# Mutating an antibody Fv against a DUF2087 protein

The target was a DUF2087 domain-containing protein from Lactobacillales: MDITGSFKDSRLQVILRKQKAKEALFEALIDRFEFGRDYSEKEVNEVLAAVYNDYAILRRYLVDTGRLGRDPYGQHYWRAEKKD

The starting Fv, with residues numbered sequentially along each chain and prefixed H: or L: (target residues carry no prefix), was: VH: EVQLVESGAEVKKPGASVKVSCKASGYTFTNSSMHWVRQAPGQRLEWMGWILSNIGVTKYSQKFQDRVTITRDTSASTAYMELSSLRSEDTAIYYCARFEYEASDSESGKPPELKVYWGQGTLVTVSS VL: QSALTQPASVSGSPGQSITISCTGTSSDIGGGMYVSWFQQHPGKAPKLMLYDDSKRASGVSSRFSGSKSGNTASLTISGLQAEDEADYYCSSGTSSRTVVFGGGTKLTVL

Backbone model:
Amino acid sequence: MDITGSFKDSRLQVILRKQKAKEALFEALIDRFEFGRDYSEKEVNEVLAAVYNDYAILRRYLVDTGRLGRDPYGQHYWRAEKKD
Amino acid sequence: EVQLVESGAEVKKPGASVKVSCKASGYTFTNSSMHWVRQAPGQRLEWMGWILSNIGVTKYSQKFQDRVTITRDTSASTAYMELSSLRSEDTAIYYCARFEYEASDSESGKPPELKVYWGQGTLVTVSS
Amino acid sequence: QSALTQPASVSGSPGQSITISCTGTSSDIGGGMYVSWFQQHPGKAPKLMLYDDSKRASGVSSRFSGSKSGNTASLTISGLQAEDEADYYCSSGTSSRTVVFGGGTKLTVL
């Protein structure tokens, strides 16, 4: 899945309903983030807003699936290393 | 099961330093932070600082930033808090706390959740 | 950063509901920062009750609920029980990317 451009709302919502497409989206999305970098929530939002205006849903999915790490207070985000 | 075991109680004189260790045992997930929180006798909790486990970034409370150093040794699964230039008002129980955000697991149906593990506390007494 | 303000004590009878307030500033709670709540019984380490403003930690009774509006976060405990008697602390992230705790509230169950 190519995500180099923005999505329209309707296309993103269809993708989020389908598990396989959703996984492919978030695998591609996380590649926009550098390893070893400390991101603020604002900086995460800026990266995601380039893809979709409702960036909070994207941020939540990346955190919930373990692709982004987050501190308990939302002050620091980082791209998670793969296990193994 | 994750357990945090802190080093033993310490008695120090004013002007000295103390280094408290916090050893983690058991399996732990990524996306964690280690916090240091102290509590003087009969007083409230006071946040001192944290270290992020994945990237090694530290932040300190403004009150303590000139005197506190938080480090870790990942090979020993141990975090350290060192407080220098001790004063009598630094007499307190020092806790380590490990915050772990566990990701969802679609195969098991496990939802994401935050888990927090506390050390047993280390009493540091500063007296002349 | 200013410490978060909590009432020093709150009391209630078994079965009642009580609310503990936690007030900050635009530099913490009022800036949209996430709030956590901790319970501490005498001689014990604190225990996480709520995080992300209103999410219950694993194993925490649904009698505990949280909310946030403006500069104020609230912990509500319904159906008070004797074992709820403890100290309660709120905490928040700050605009300087640190953490601040409230002064704590002693809950007495009469």

All structures and binding effects described here were computed, not measured.

## H:Y101F, L:D52Y, L:S92N and L:R97K

H:Tyr101 touched the target's Val63, and L:Ser92 grazed Tyr73. L:Asp52 and L:Arg97 formed salt bridges with Arg70 and Asp38, respectively. With these mutations engineered in, the binder was predicted to be a far looser partner. No reliable complex emerged, but disturbing both charge pairs was a plausible cause.

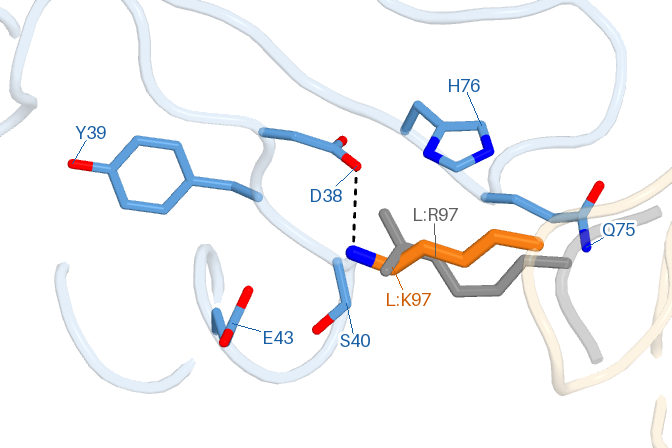
L:R97K near Asp38, Gln75 and His76, with the old side chain gray, the new one orange and target residues blue. The close-ups each come from a single predicted structure, whose polar contacts are dashed; only those that persist from model to model count as bonds in the text.

## H:Y27N, L:Y34D, L:G93E and L:V99T

L:Tyr34 lay against Arg70, Tyr73 and Gly74. L:Val99 touched Tyr73, L:Gly93 skimmed it, and H:Tyr27 had no lasting contact. Predicted binding went down sharply. The geometry was uncertain, though stripping nonpolar surface from around Tyr73 while adding acids may have hurt.

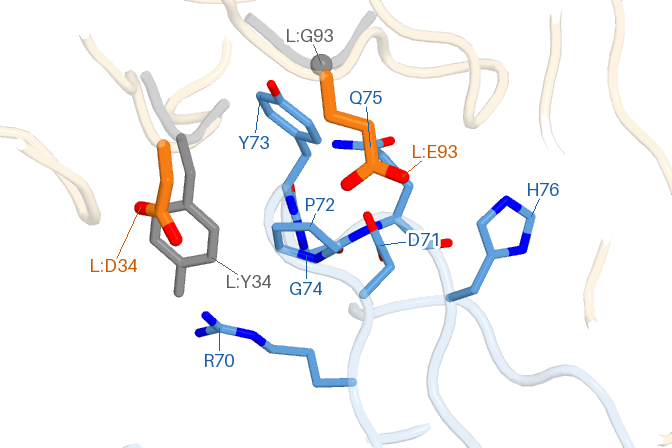
L:Y34D and L:G93E around Tyr73 and Gln75, overlaid on the parent's pose.

## H:N31V and L:S36W

H:Asn31 brushed Trp78 and Ala80, while L:Ser36 sat against Tyr73. The variant showed poorer predicted binding and could not be placed reliably. Tryptophan may have been too bulky beside Tyr73.

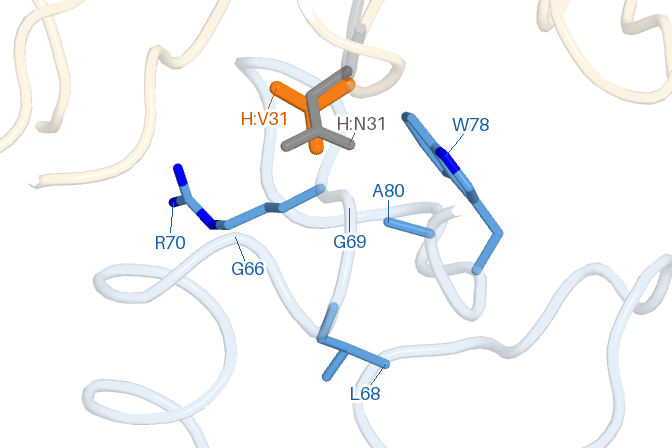
H:N31V near Gly66, Trp78 and Ala80.

## H:Y101R and H:L114M

In CDR-H3, H:Tyr101 contacted Val63 and H:Leu114 contacted Pro72. The mutated binder was predicted to underperform the parent sequence. With no dependable structure, contacts could not explain the loss.

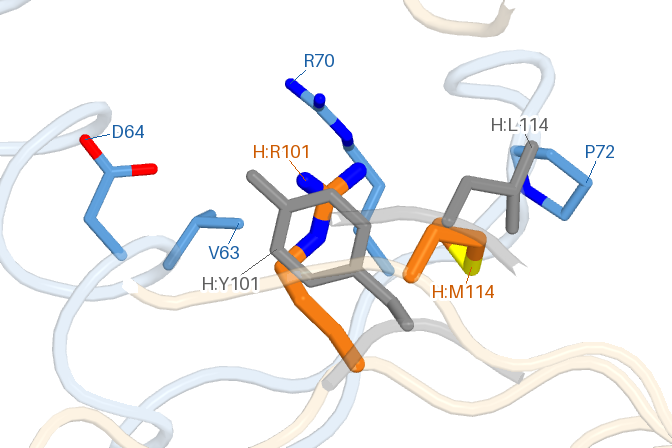
H:Y101R and H:L114M near Val63, Arg70 and Pro72.

## L:Y34R and L:S91G

Both original residues leaned on Tyr73, and L:Ser91 also hydrogen-bonded to it. The target was expected to find this variant a roughly unchanged partner, and it was not kept. L:Gly91 lost the hydrogen bond. L:Arg34 still touched Tyr73 and Gly74 and formed a salt bridge with Glu41, a gain perhaps offset by repulsion from Arg59 and Arg70.

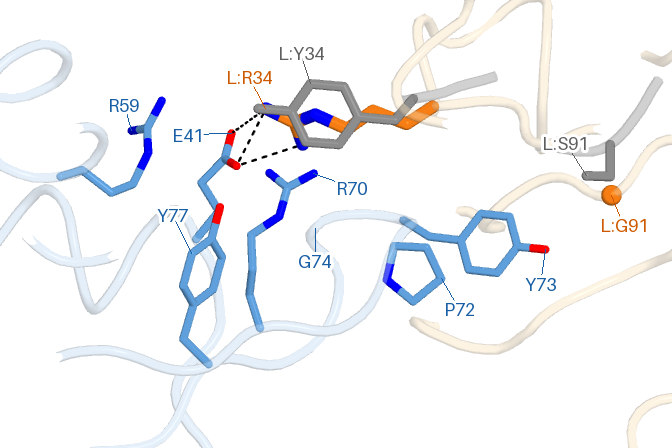
L:Y34R and L:S91G among Glu41, Arg59, Arg70 and Tyr73.

## H:V57I, H:Y101F, L:S36N and L:G93Y

H:Val57 met Asp38, H:Tyr101 met Val63 and L:Ser36 met Tyr73, while L:Gly93 grazed Tyr73 and Gln75. Computed binding went down, leaving the interface undefined. Larger side chains may have crowded the light chain's site for Tyr73.

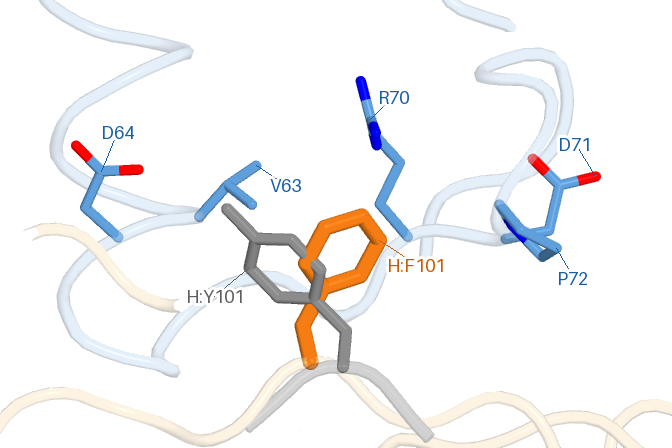
H:Y101F near Val63, Arg70 and Pro72.

## H:S104G and L:M33K

H:Ser104 hydrogen-bonded to the Asp64 backbone through both its backbone and its hydroxyl, and L:Met33 just reached Gln75. The variant showed essentially unchanged predicted binding and was set aside. Glycine preserved the backbone bond and lysine stayed peripheral. The hydroxyl seemed dispensable, although new bonds from L:Thr94 and L:Thr98 to Gln75 may have compensated.

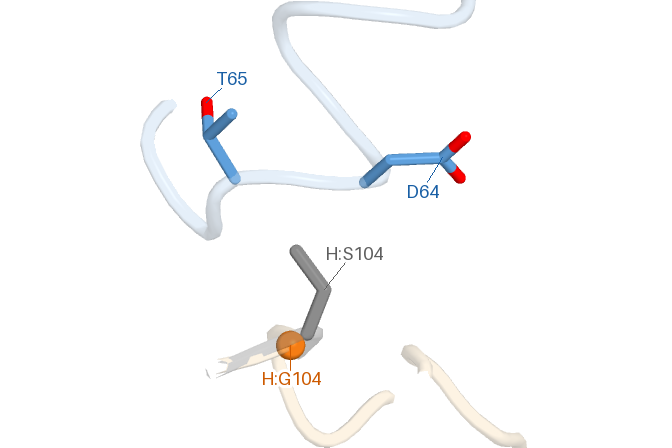
H:S104G beside Asp64 and Thr65.

## H:W50N, H:I55N, H:A103N and L:S36A

H:Trp50 rested on His76, H:Ile55 on Gly36 and Arg37, H:Ala103 on Thr65, and L:Ser36 on Tyr73. As modelled, the binder performed like the parent sequence, which was retained. L:Ala36 still met Tyr73, but the asparagines made little contact and H:Ser104 lost its bonds to Asp64. New packing of H:Phe99 against Tyr73 and H:Ser106 against Arg67 possibly balanced these losses.

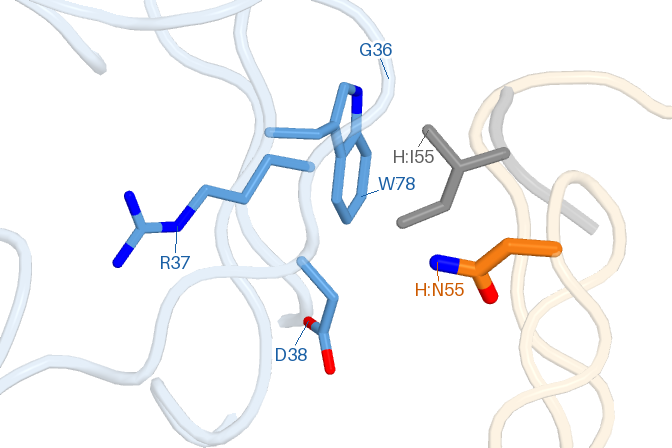
H:I55N near Gly36, Arg37 and Asp38.

## H:N31D, H:S53P, L:Y34F and L:V99I

L:Tyr34 and L:Val99 both contacted Tyr73, H:Asn31 skimmed Trp78, and H:Ser53 had no stable contact. These mutations made for a looser predicted partner with no clear binding mode. Proline may have distorted CDR-H2, or the surroundings of Tyr73 may have been sensitive to the light-chain swaps.

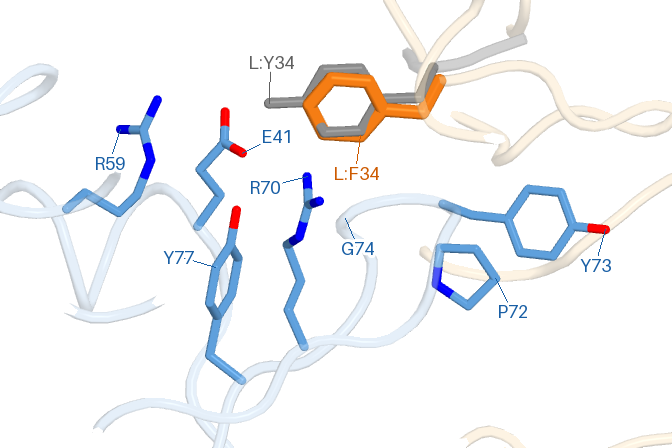
L:Y34F near Glu41, Arg70 and Tyr73.

## H:S33F and L:D52K

H:Ser33 had no consistent target contact, whereas L:Asp52 paired with Arg70. Predicted binding fell. No trustworthy structure resulted, but the charge reversal probably turned attraction to Arg70 into repulsion.

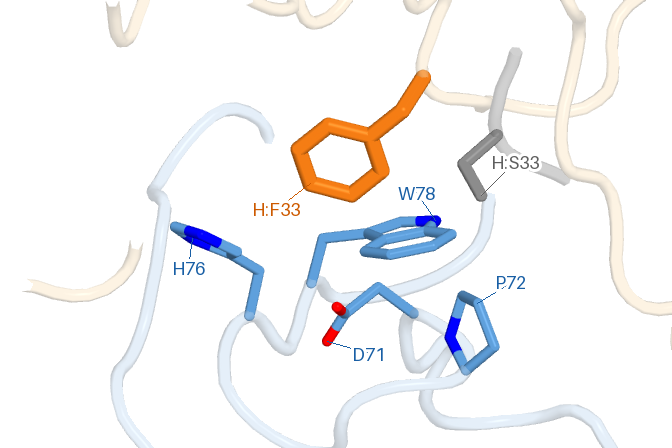
H:S33F near Pro72, His76 and Trp78.

## H:S33R and L:S91A

This variant again replaced the unengaged H:Ser33 and removed the L:Ser91 hydroxyl that bonded to Tyr73. It showed poorer computed binding and an uncertain placement. Since the variant with L:Gly91 had tolerated losing that hydroxyl, the bulky arginine was the likelier culprit.

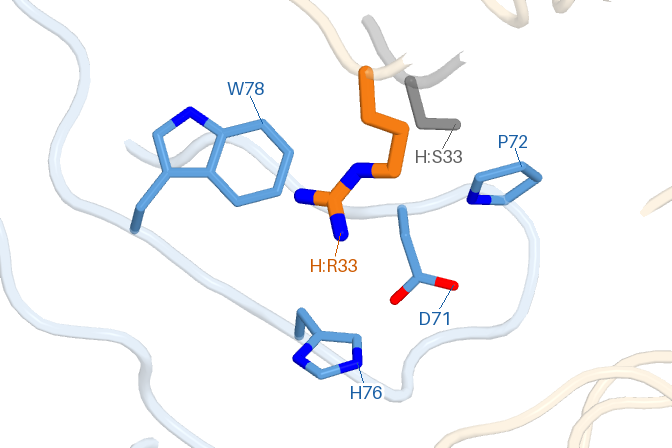
H:S33R near Asp71, His76 and Trp78, overlaid on the parent's pose.

## H:F99Y, H:L114Y, L:D52N and L:R97T

H:Phe99 and H:Leu114 pressed against Pro72, and L:Asp52 paired with Arg70. L:Arg97 paired with Asp38 and hydrogen-bonded to Gln75 and His76. The binder was predicted to underperform the parent sequence. Its contacts were unresolved, but neutral replacements could not form either salt bridge, which likely contributed.

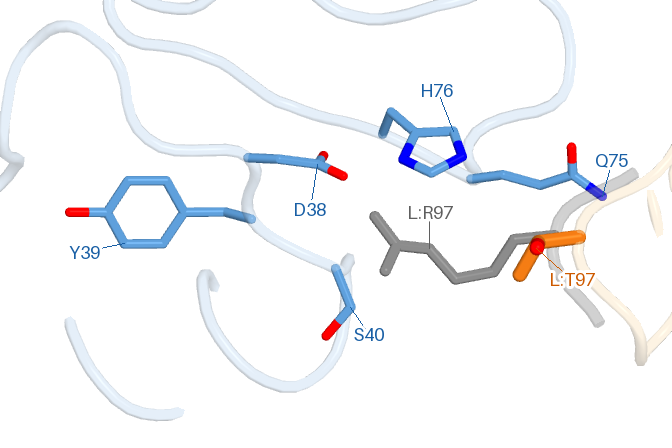
L:R97T near Asp38, Gln75 and His76.

## H:F29H and L:S92G

H:Phe29 made no persistent contact, and L:Ser92 only brushed Tyr73. The target was predicted to find this variant a tighter partner, so it became the parent sequence. Neither new residue added contacts. Elsewhere, H:Asn31 hydrogen-bonded to Trp78, H:His35 reached Pro72 and L:Met33 settled against Gln75, while L:Ser36 eased off Tyr73. The benefit therefore looked indirect, perhaps a shift in the loops.

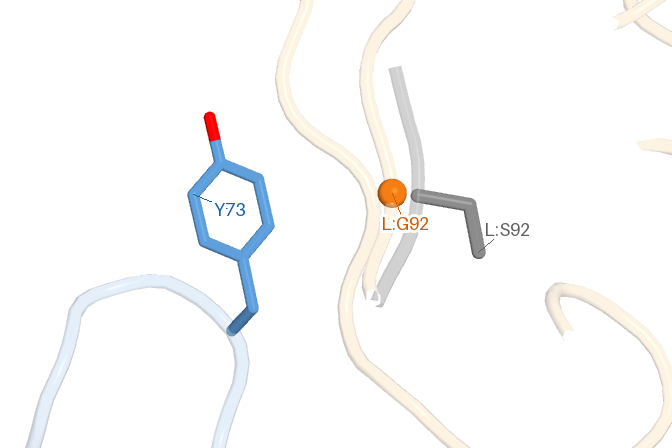
L:S92G beside Tyr73.

## H:S104T, L:S36R, L:G93R and L:R97K

H:Ser104 bonded to Asp64, L:Ser36 and L:Gly93 grazed Tyr73, and L:Arg97 engaged Asp38, Ser40, Gln75 and His76. Computed binding dropped steeply, with no credible complex. The new arginines may have crowded Tyr73, and lysine probably could not reproduce the hydrogen bonding of arginine's flat guanidinium group.

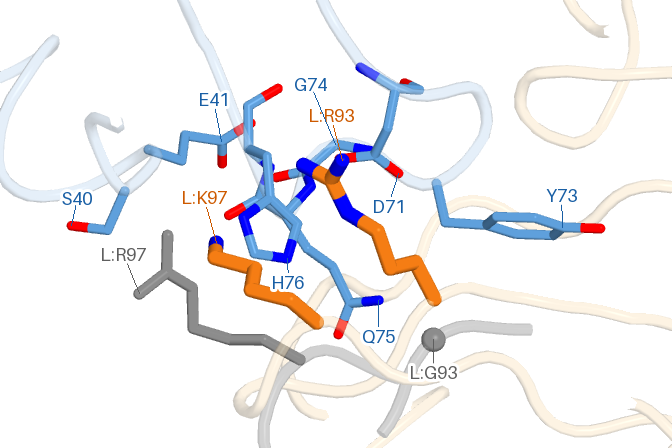
L:R97K and L:G93R near Tyr73, Gln75 and His76, overlaid on the parent's pose.

## H:N31S, H:L52I, H:Y101R and L:S36T

H:Asn31 hydrogen-bonded to Gly66 and Trp78, and H:Leu52 covered His76 and Trp78. H:Tyr101 now bonded to Arg70 and touched Pro72, while L:Ser36 skimmed Tyr73. The variant showed better predicted binding, and all four mutations were carried forward.

L:Thr36 packed against Tyr73, plausibly filling space with its extra methyl group, and H:Ile52 kept both aromatic contacts. Yet H:Ser31 lost the hydrogen bonds and H:Arg101 sat near the like-charged Arg70, so contacts explained the gain only partly. H:Y101R had also appeared in a losing variant, suggesting that its companions mattered.

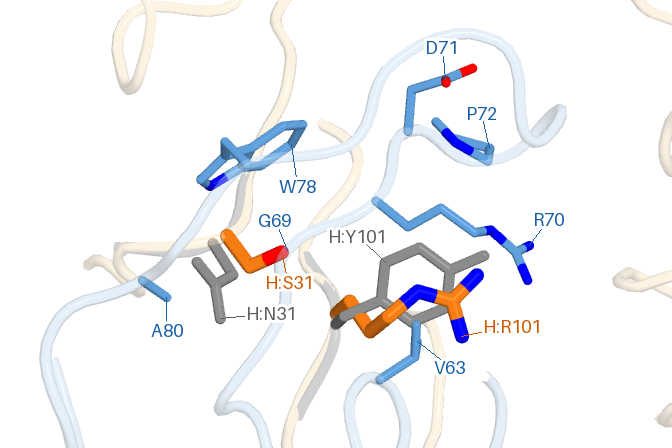
H:Y101R and H:N31S near Val63, Arg70 and Trp78.

## H:F99G, H:S104V, L:Y34F and L:K55L

H:Phe99 lay on Pro72, H:Ser104 bonded to Asp64, and L:Lys55 brushed Asp64. L:Tyr34 spanned Arg70, Tyr73 and Gly74. The binder was predicted to underperform the parent sequence by a wide margin and had no well-defined placement. Losing the ring against Pro72 was one likely cost, and the missing L:Tyr34 hydroxyl possibly another.

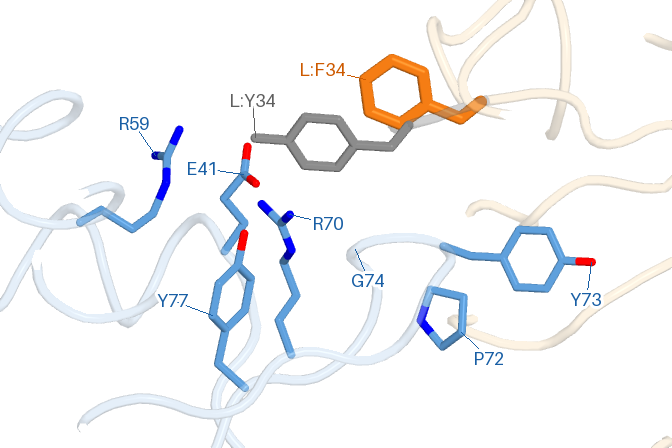
L:Y34F near Glu41, Arg70, Tyr73 and Gly74.

## H:H29F, H:S32D, H:L114I and L:M33S

H:His29, here reverted to phenylalanine, had no steady contact. H:Ser32 grazed Trp78, H:Leu114 now only skimmed Pro72, and L:Met33 rested on Gln75. With these mutations, the binder was predicted to be a tighter partner, and all were kept.

H:Ile114 closed onto Pro72, while H:Arg101 gained contact with Val63 and a hydrogen bond to the Arg70 backbone. The other new residues touched little or nothing. A snugger CDR-H3 may have driven the gain, and the reversion suggested that H:His29 was not essential.

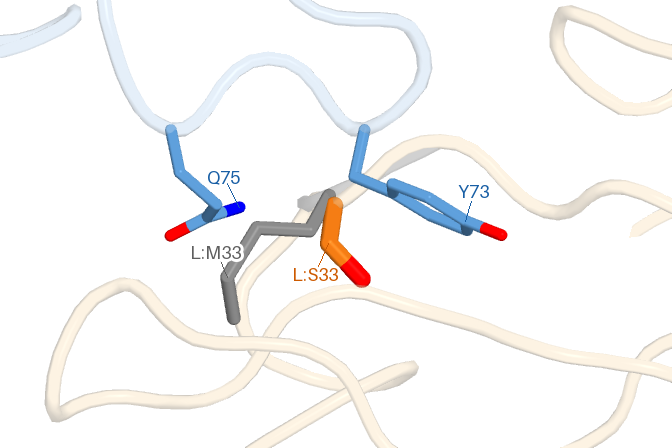
L:M33S near Tyr73 and Gln75.

## The resulting sequence

That variant was the best overall, with far better predicted binding than the start and a moderately confident interface. It carried H:N31S, H:S32D, H:L52I, H:Y101R, H:L114I, L:M33S, L:S36T and L:S92G.

Its sequence was: VH: EVQLVESGAEVKKPGASVKVSCKASGYTFTSDSMHWVRQAPGQRLEWMGWIISNIGVTKYSQKFQDRVTITRDTSASTAYMELSSLRSEDTAIYYCARFEREASDSESGKPPEIKVYWGQGTLVTVSS VL: QSALTQPASVSGSPGQSITISCTGTSSDIGGGSYVTWFQQHPGKAPKLMLYDDSKRASGVSSRFSGSKSGNTASLTISGLQAEDEADYYCSGGTSSRTVVFGGGTKLTVL

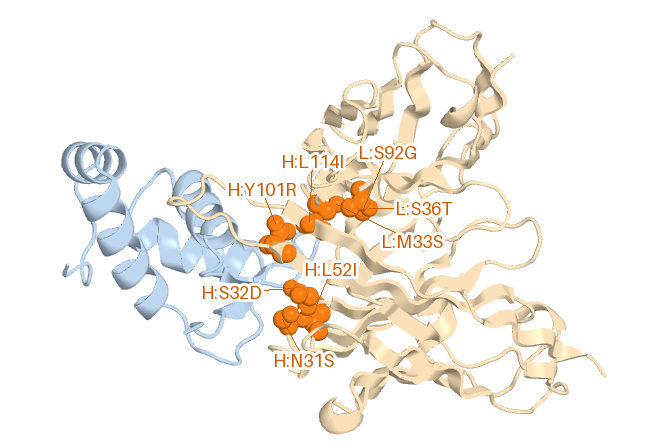
The final complex, with the target pale blue, the binder pale orange and side chains changed from the start as orange spheres.

## What this target wants

Mutations always came in groups, so preferences at single positions remain inferences. The predictions favored keeping two charged anchors: L:Arg97 against Asp38, Gln75 and His76, and L:Asp52 against Arg70. Every variant that replaced either fared worse.

They also favored a close fit around Pro72 and Tyr73. Hydrophobic H:Phe99 and H:Ile114 held the proline, while L:Tyr34, L:Val99 and the small hydrogen-bonding L:Thr36 and L:Ser91 surrounded the tyrosine. Nonpolar H:Trp50, H:Ile52 and H:Ile55 covered the His76 and Trp78 patch, and H:Ser104 bonded to the Asp64 backbone, although both regions tolerated some change.

The predictions argued against bulky replacements for H:Ser33, L:Thr36 or L:Gly93, against aspartate or phenylalanine in place of L:Tyr34, and against removing the ring of H:Phe99.